The target is a YceD family protein from Xanthobacter.

Target sequence: MTQPPLTDLPLRHVLSVAEVPPHGVDVRIETSEAERASLARRMGVIAVPAFAATLHVAPEGADGLRVTGRLEAAVVQACGVTLEPFEAPVREEIEVHFVPAGTAVPPGAEEDESYDPPDEIENGAIDLGALASEFLALGIDPYPRKPGVVFEAPAEDAAAISPFSALSRLKGPNDRD

Starting minibinder sequence: QRRLASLAFRDRFRFLQRLMRLLRQNGAIDEAVFRRLPRRYQRKILQYAREEGIFVRFFRRRQ

In silico complex, binder last:
Amino acid sequence: MTQPPLTDLPLRHVLSVAEVPPHGVDVRIETSEAERASLARRMGVIAVPAFAATLHVAPEGADGLRVTGRLEAAVVQACGVTLEPFEAPVREEIEVHFVPAGTAVPPGAEEDESYDPPDEIENGAIDLGALASEFLALGIDPYPRKPGVVFEAPAEDAAAISPFSALSRLKGPNDRD
Amino acid sequence: QRRLASLAFRDRFRFLQRLMRLLRQNGAIDEAVFRRLPRRYQRKILQYAREEGIFVRFFRRRQ
């Protein structure tokens, strides 16, 4: 049995378009310990101690949906400098537009700065668990560092006062081409 | 090609992580790639850059 055998994500919360009334519906997503452990494994973090989403789903346009709300979660990652585990909050505002799969991109949309490419409604439904999991992933820092830590043990305060300056001048390859 | 939203989560997650690493390393983003991202990805990239003190540069690749 392969993990995960039938889903992209460990957290499912499927909502049929037919279940959405004209004024919308509120959905609360909470997680079990097992679901959070699966999220941690999938996302490559040490742990997910908290994960909850509060969402509002409403019809939008002829056959679309608009999902708004927020994710409140926490992750444990190893500090990239000290290697010590630390917990950081993940708070994400959610606003996503859904349209039926196969809906054509409007002419000129690529040139429109206000255009937000929509997600797809598949088989008449959307998966709010997958959406909330994606927002958790968006909140994960690819270079995690404990607050106040810039390099190994603080040997001198002068260097600590200025490590941000050195870090903000991180050389990219393009600085020296 | 397919919309980013229709890709499997694993592929979307790897794509985001790679993009954030390249941004940190180079300070630059392909403009065409950035503008095709859903707004939630655009906002996160810009928020990350602000928090890290990165001045994001947009470039265009020759087609």

All structures and changes in binding described here were predicted by computation, not measured.

The first round tried R10D in the binder's first helix, where R10 sat near the like charge of target R42. Predicted affinity was higher, and the variant became the baseline. D10 formed a salt bridge with R42, and the binder shifted, gaining contact with target I140 and Y143 while loosening its N-terminal hold on T103 and D119. Relief of charge repulsion was the likely reason for the gain.

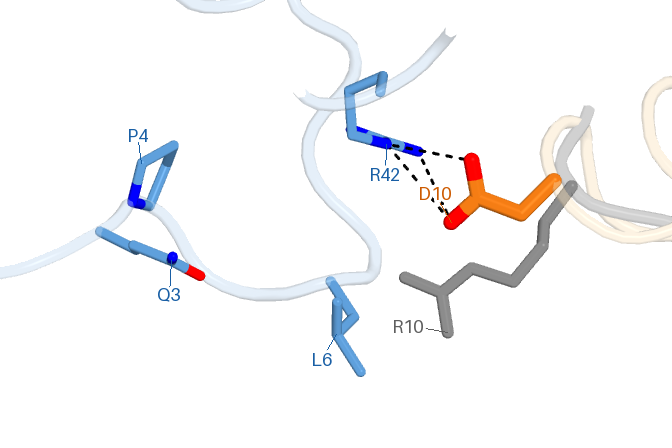
R10D is shown near target L6 and R42, with the old side chain gray, the new one orange and target residues blue. These views use one predicted model apiece and draw its polar contacts as dashes; a bond that most other predictions lack is treated as absent in the text.

Q47R changed a residue in the binder's third helix that had no lasting contact with the target. Predicted affinity was about the same, so the baseline stayed. R47 paired with target E92, but binder K44 gave up its own bridge to E92 and hydrogen-bonded to the backbone of target L138. One salt bridge had apparently just replaced another.

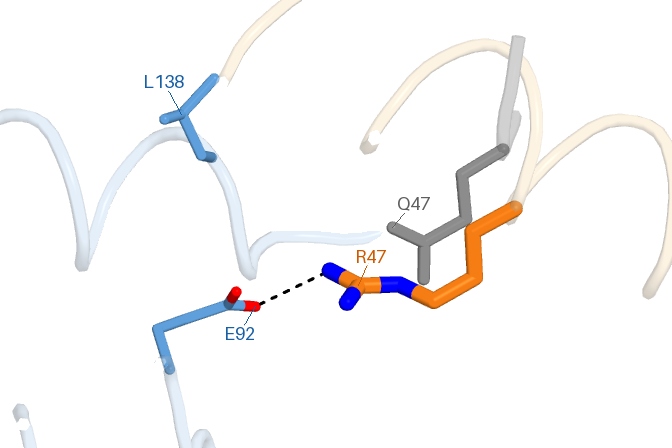
Q47R is shown with target E92 and L138.

Next came R35W+R40A+E52I. Binder R35, in the second helix, paired with target E113. In the third helix, R40 lay against target V96, F135 and L138 and bridged to D119 and E134, while E52 paired with R145 near the like-charged D141. The variant was predicted to bind far more weakly and was dropped. It could not be placed reliably on the target. Losing R40, whose long chain and charged tip both made contacts, was a plausible cause, but the substitutions were not separated.

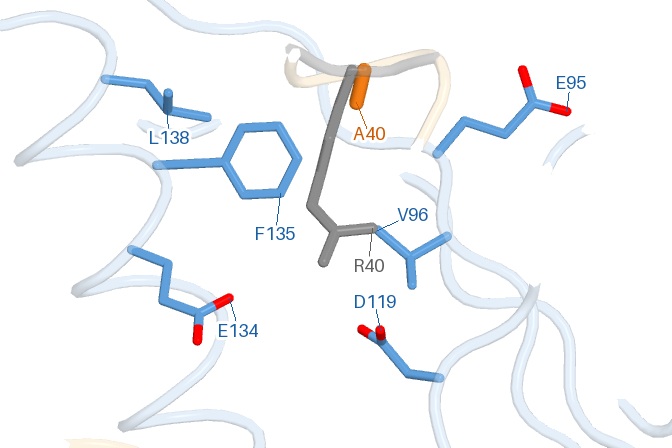
R40A is shown with target V96, D119, E134, F135 and L138.

In M20I+K44R+Y48F, binder M20 (first helix) and Y48 (third helix) had both rested on target P142, while K44 had paired with E92 and touched L138. This combination came out ahead in the prediction and became the baseline. I20 kept the proline contact, and F48 touched both P142 and Y143. R44 left E92 and hydrogen-bonded to the backbone of L138 and I140, a role suited to arginine's several donors. As the binder shifted, its F13 and L16 lost some nonpolar contacts. No single substitution could be credited.

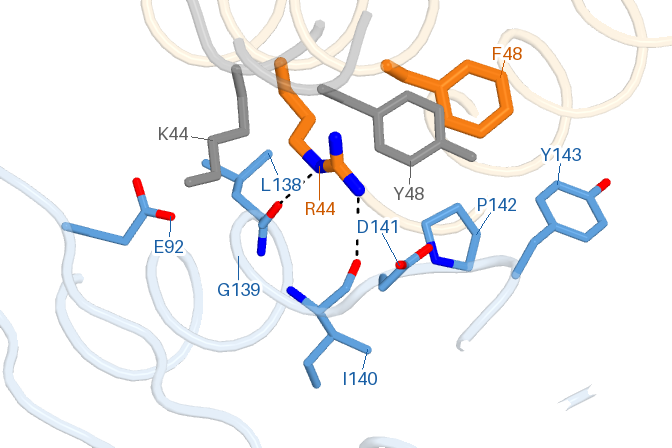
K44R and Y48F are shown with target E92, L138, I140, P142 and Y143.

The fifth round tried F13R+R39K+F55P. Binder F13, in the first helix, touched target A137. R39, in the third, hydrogen-bonded to the S114 backbone and held D116 through its backbone and a salt bridge. F55, in a loop, made no regular contact. Predicted affinity hardly moved, and the baseline was retained. R13 bonded to the backbone of target R42, K39 bonded to that of E113 and stayed against D116 without the salt bridge, and P55 remained free. Small gains and losses may have cancelled.

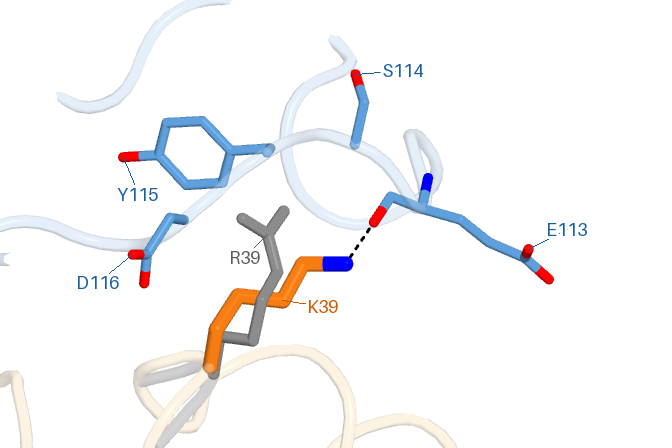
R39K is shown with target E113, S114, Y115 and D116.

L37H altered the binder loop before the third helix, where leucine only grazed target P117. The variant came out far behind in the prediction and was set aside. No dependable binding position emerged. So slight a contact did not explain the loss; leucine may have supported the binder's own fold.

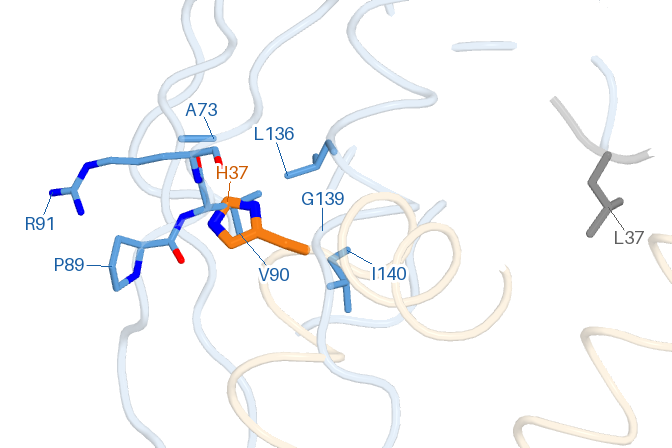
L37H, with the variant laid onto the earlier design's pose, is shown near target P89, V90, R91, L136 and I140.

D10Q removed the charge from binder D10, which touched target L6 and formed the salt bridge with R42. Predicted affinity was essentially unchanged, and D10 stayed. Q10 still lay against R42 without the bridge, suggesting that the ion pair itself added little.

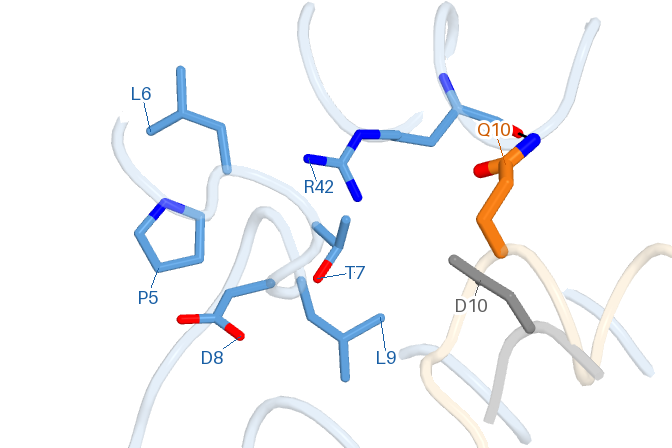
D10Q is shown with target L6, L9 and R42.

D10S put a smaller neutral residue in place of the same aspartate beside target L6 and R42. The variant came out level in the prediction and was not adopted. S10 scarcely reached R42, and binder R36 lost a bridge to target E110. With acidic and neutral residues performing alike, the first round's gain probably came from removing arginine.

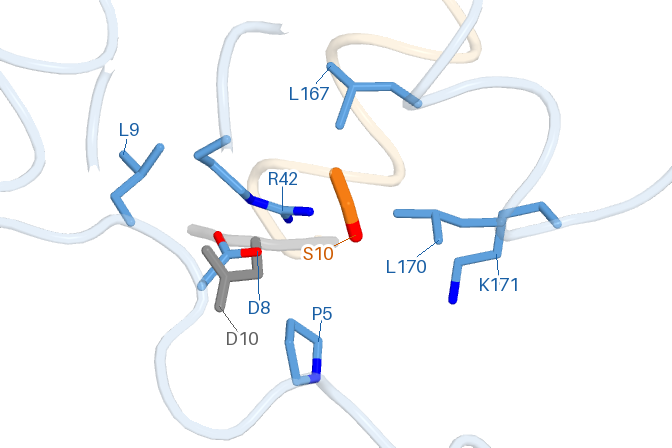
D10S is shown with target D8, L9 and R42.

F13R+Q47R combined two substitutions seen earlier. Binder F13 still touched target A137, and Q47 had no stable partner. The pair was predicted to bind far more tightly and became the baseline. R13 hydrogen-bonded to the backbone of target R42 and M43 and lay against M43 and A137, while R47 bridged to E92. Arginine plausibly suited the exposed carbonyls at the end of that target helix, and R47 no longer had to compete for E92 with residue 44. Neither substitution was tested alone on this baseline, so the credit remained shared.

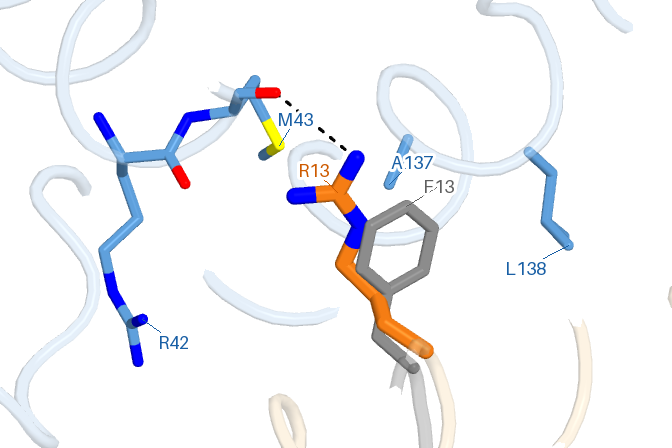
F13R is shown with target R42, M43, A137 and L138.

The tenth round tried R3M+R24M. Binder R3, in the N-terminal loop, paired with target E120, while R24, in the first helix, leaned on Y143 near the like charge of R145. Predicted affinity was lower, so both arginines stayed. Neither methionine held on to the target. The lost contacts presumably outweighed any relief of repulsion, though which mattered more was unresolved.

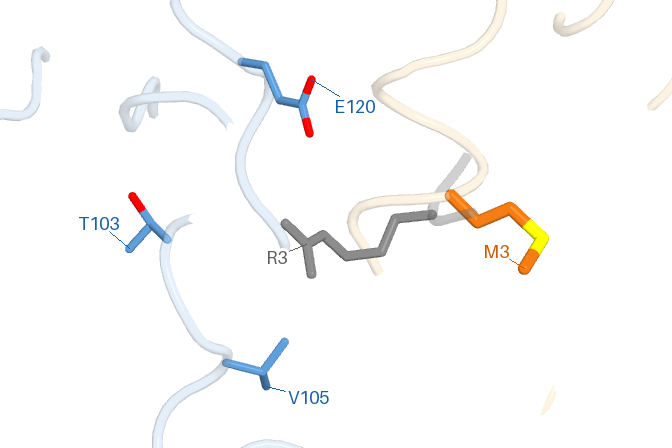
R3M is shown with target T103, V105 and E120.

A5L enlarged an N-terminal loop residue of the binder that rested against target D119. It came out ahead in the prediction and was carried forward. L5 touched the same residue and found no new partner. The larger side chain may have covered that surface better, but the contacts alone did not explain the gain.

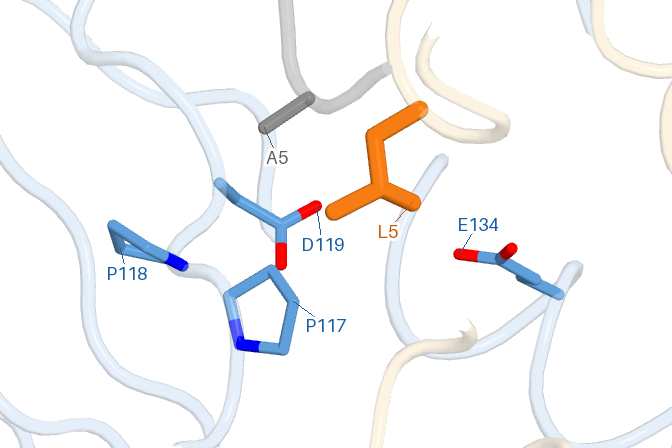
A5L is shown with target P117, P118, D119 and E134.

L37H was then tried on this baseline, where binder L37 again only brushed target P117. Predicted affinity was much lower, and leucine was kept. The binder took up a different position, with H37 just reaching target D119 and E134. This repeated result fitted a structural role for L37, without proving one.

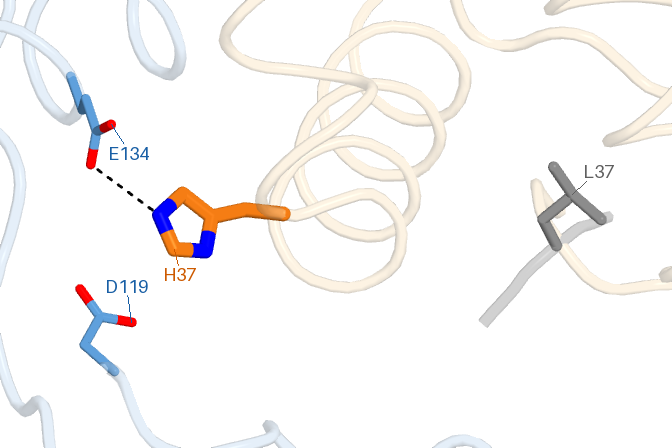
L37H, with the old binder laid onto the new pose, is shown with target D119 and E134.

R39K was tested alone, replacing the binder arginine that hydrogen-bonded to the target S114 backbone and used its own backbone to bond to D116. The prediction showed no real difference, and R39 remained. K39 bonded to the E113 backbone instead, touched S114 and preserved the D116 hydrogen bond. This acidic loop appeared to accept either long, positive side chain.

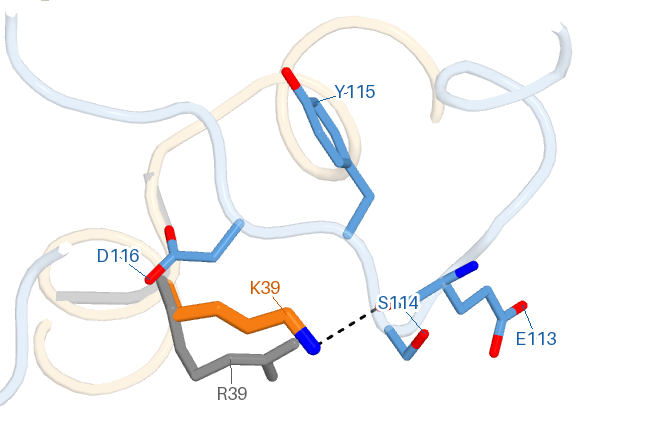
R39K is shown beside the target loop from E113 to D116.

R44L replaced the binder arginine that lay against target L138 and bonded to the backbone of L138 and I140. The variant was predicted to bind much more weakly and was discarded. Its placement on the target became uncertain. Leucine could offer nonpolar contact but no side-chain hydrogen bonds, so this site probably needed a long donor such as arginine or the earlier lysine.

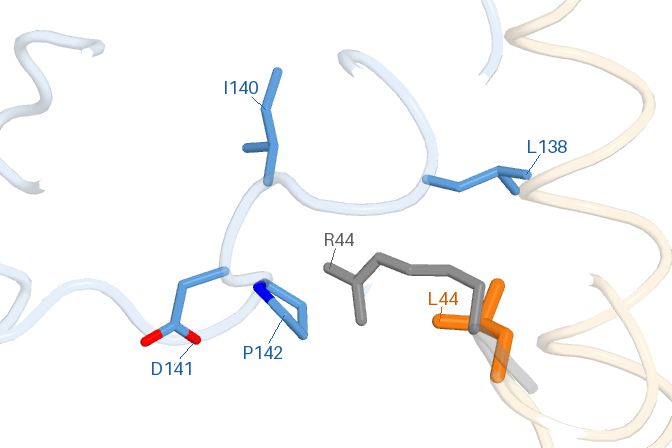
R44L is shown with target L138, I140, D141 and P142.

V56L changed a binder loop residue with no persistent target contact. It came out even in the prediction, leaving the baseline in place. L56 also stayed clear of the target, which likely explained the indifference, although binder R3 gained a hydrogen bond to the target P118 backbone.

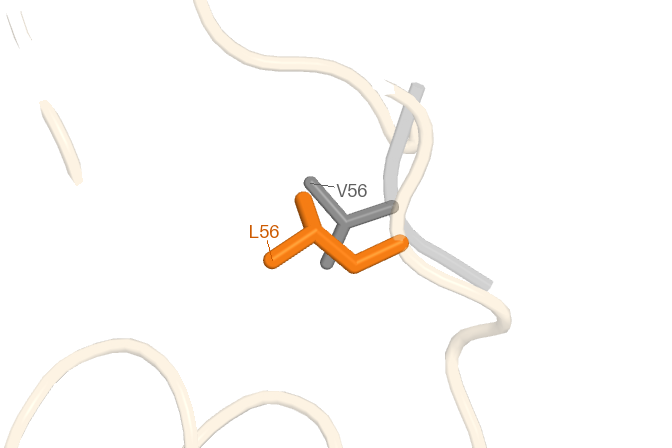
V56L is shown with no target residue close enough to be drawn.

R18E+F55P+F59Y changed the binder's first helix, a loop and a strand, at positions that did not steadily touch the target. Predicted affinity was similar, and the substitutions were not kept. The new residues also stayed off the interface, probably accounting for the result, though binder R35 lost its bridge to target E113.

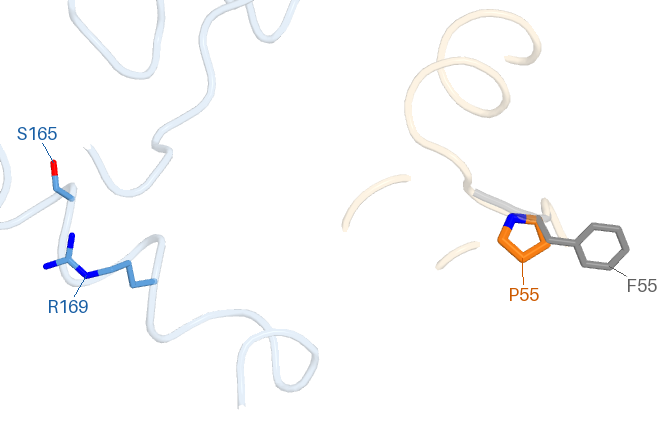
F55P is shown with target S165 and R169.

The best design overall was the baseline from the eleventh round, carrying A5L+R10D+F13R+M20I+K44R+Q47R+Y48F. It was predicted to bind far more tightly than the starting design, with a confidently modelled interface.

Final sequence: QRRLLSLAFDDRRRFLQRLIRLLRQNGAIDEAVFRRLPRRYQRRILRFAREEGIFVRFFRRRQ

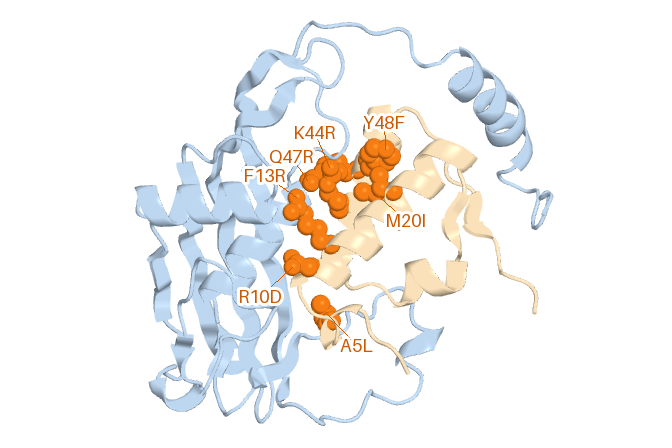
The final complex is shown with the target pale blue, the binder pale orange and side chains that differ from the start as orange spheres.

For this target, the predictions favored long, positive side chains facing acids and exposed backbone. Binder R44 bonded to target L138 and I140, R13 to R42 and M43, and R47 to E92, while R40 spanned D119, E134 and the neighboring nonpolar surface. Position 39 accepted arginine or lysine. Binder R12 and Y41 also held target E134, but were never varied.

Nonpolar residues completed the modelled interface: binder I20 and F48 at target P142, L5 at D119, and the untested F9 against L9, M43 and A137. Position 10 did best acidic or neutral. The predictions argued against arginine there, leucine at 44, histidine at 37, and removing R3 and R24 or R35, R40 and E52 together. Substitutions at the outlying positions 18, 55, 56 and 59 offered no predicted gain.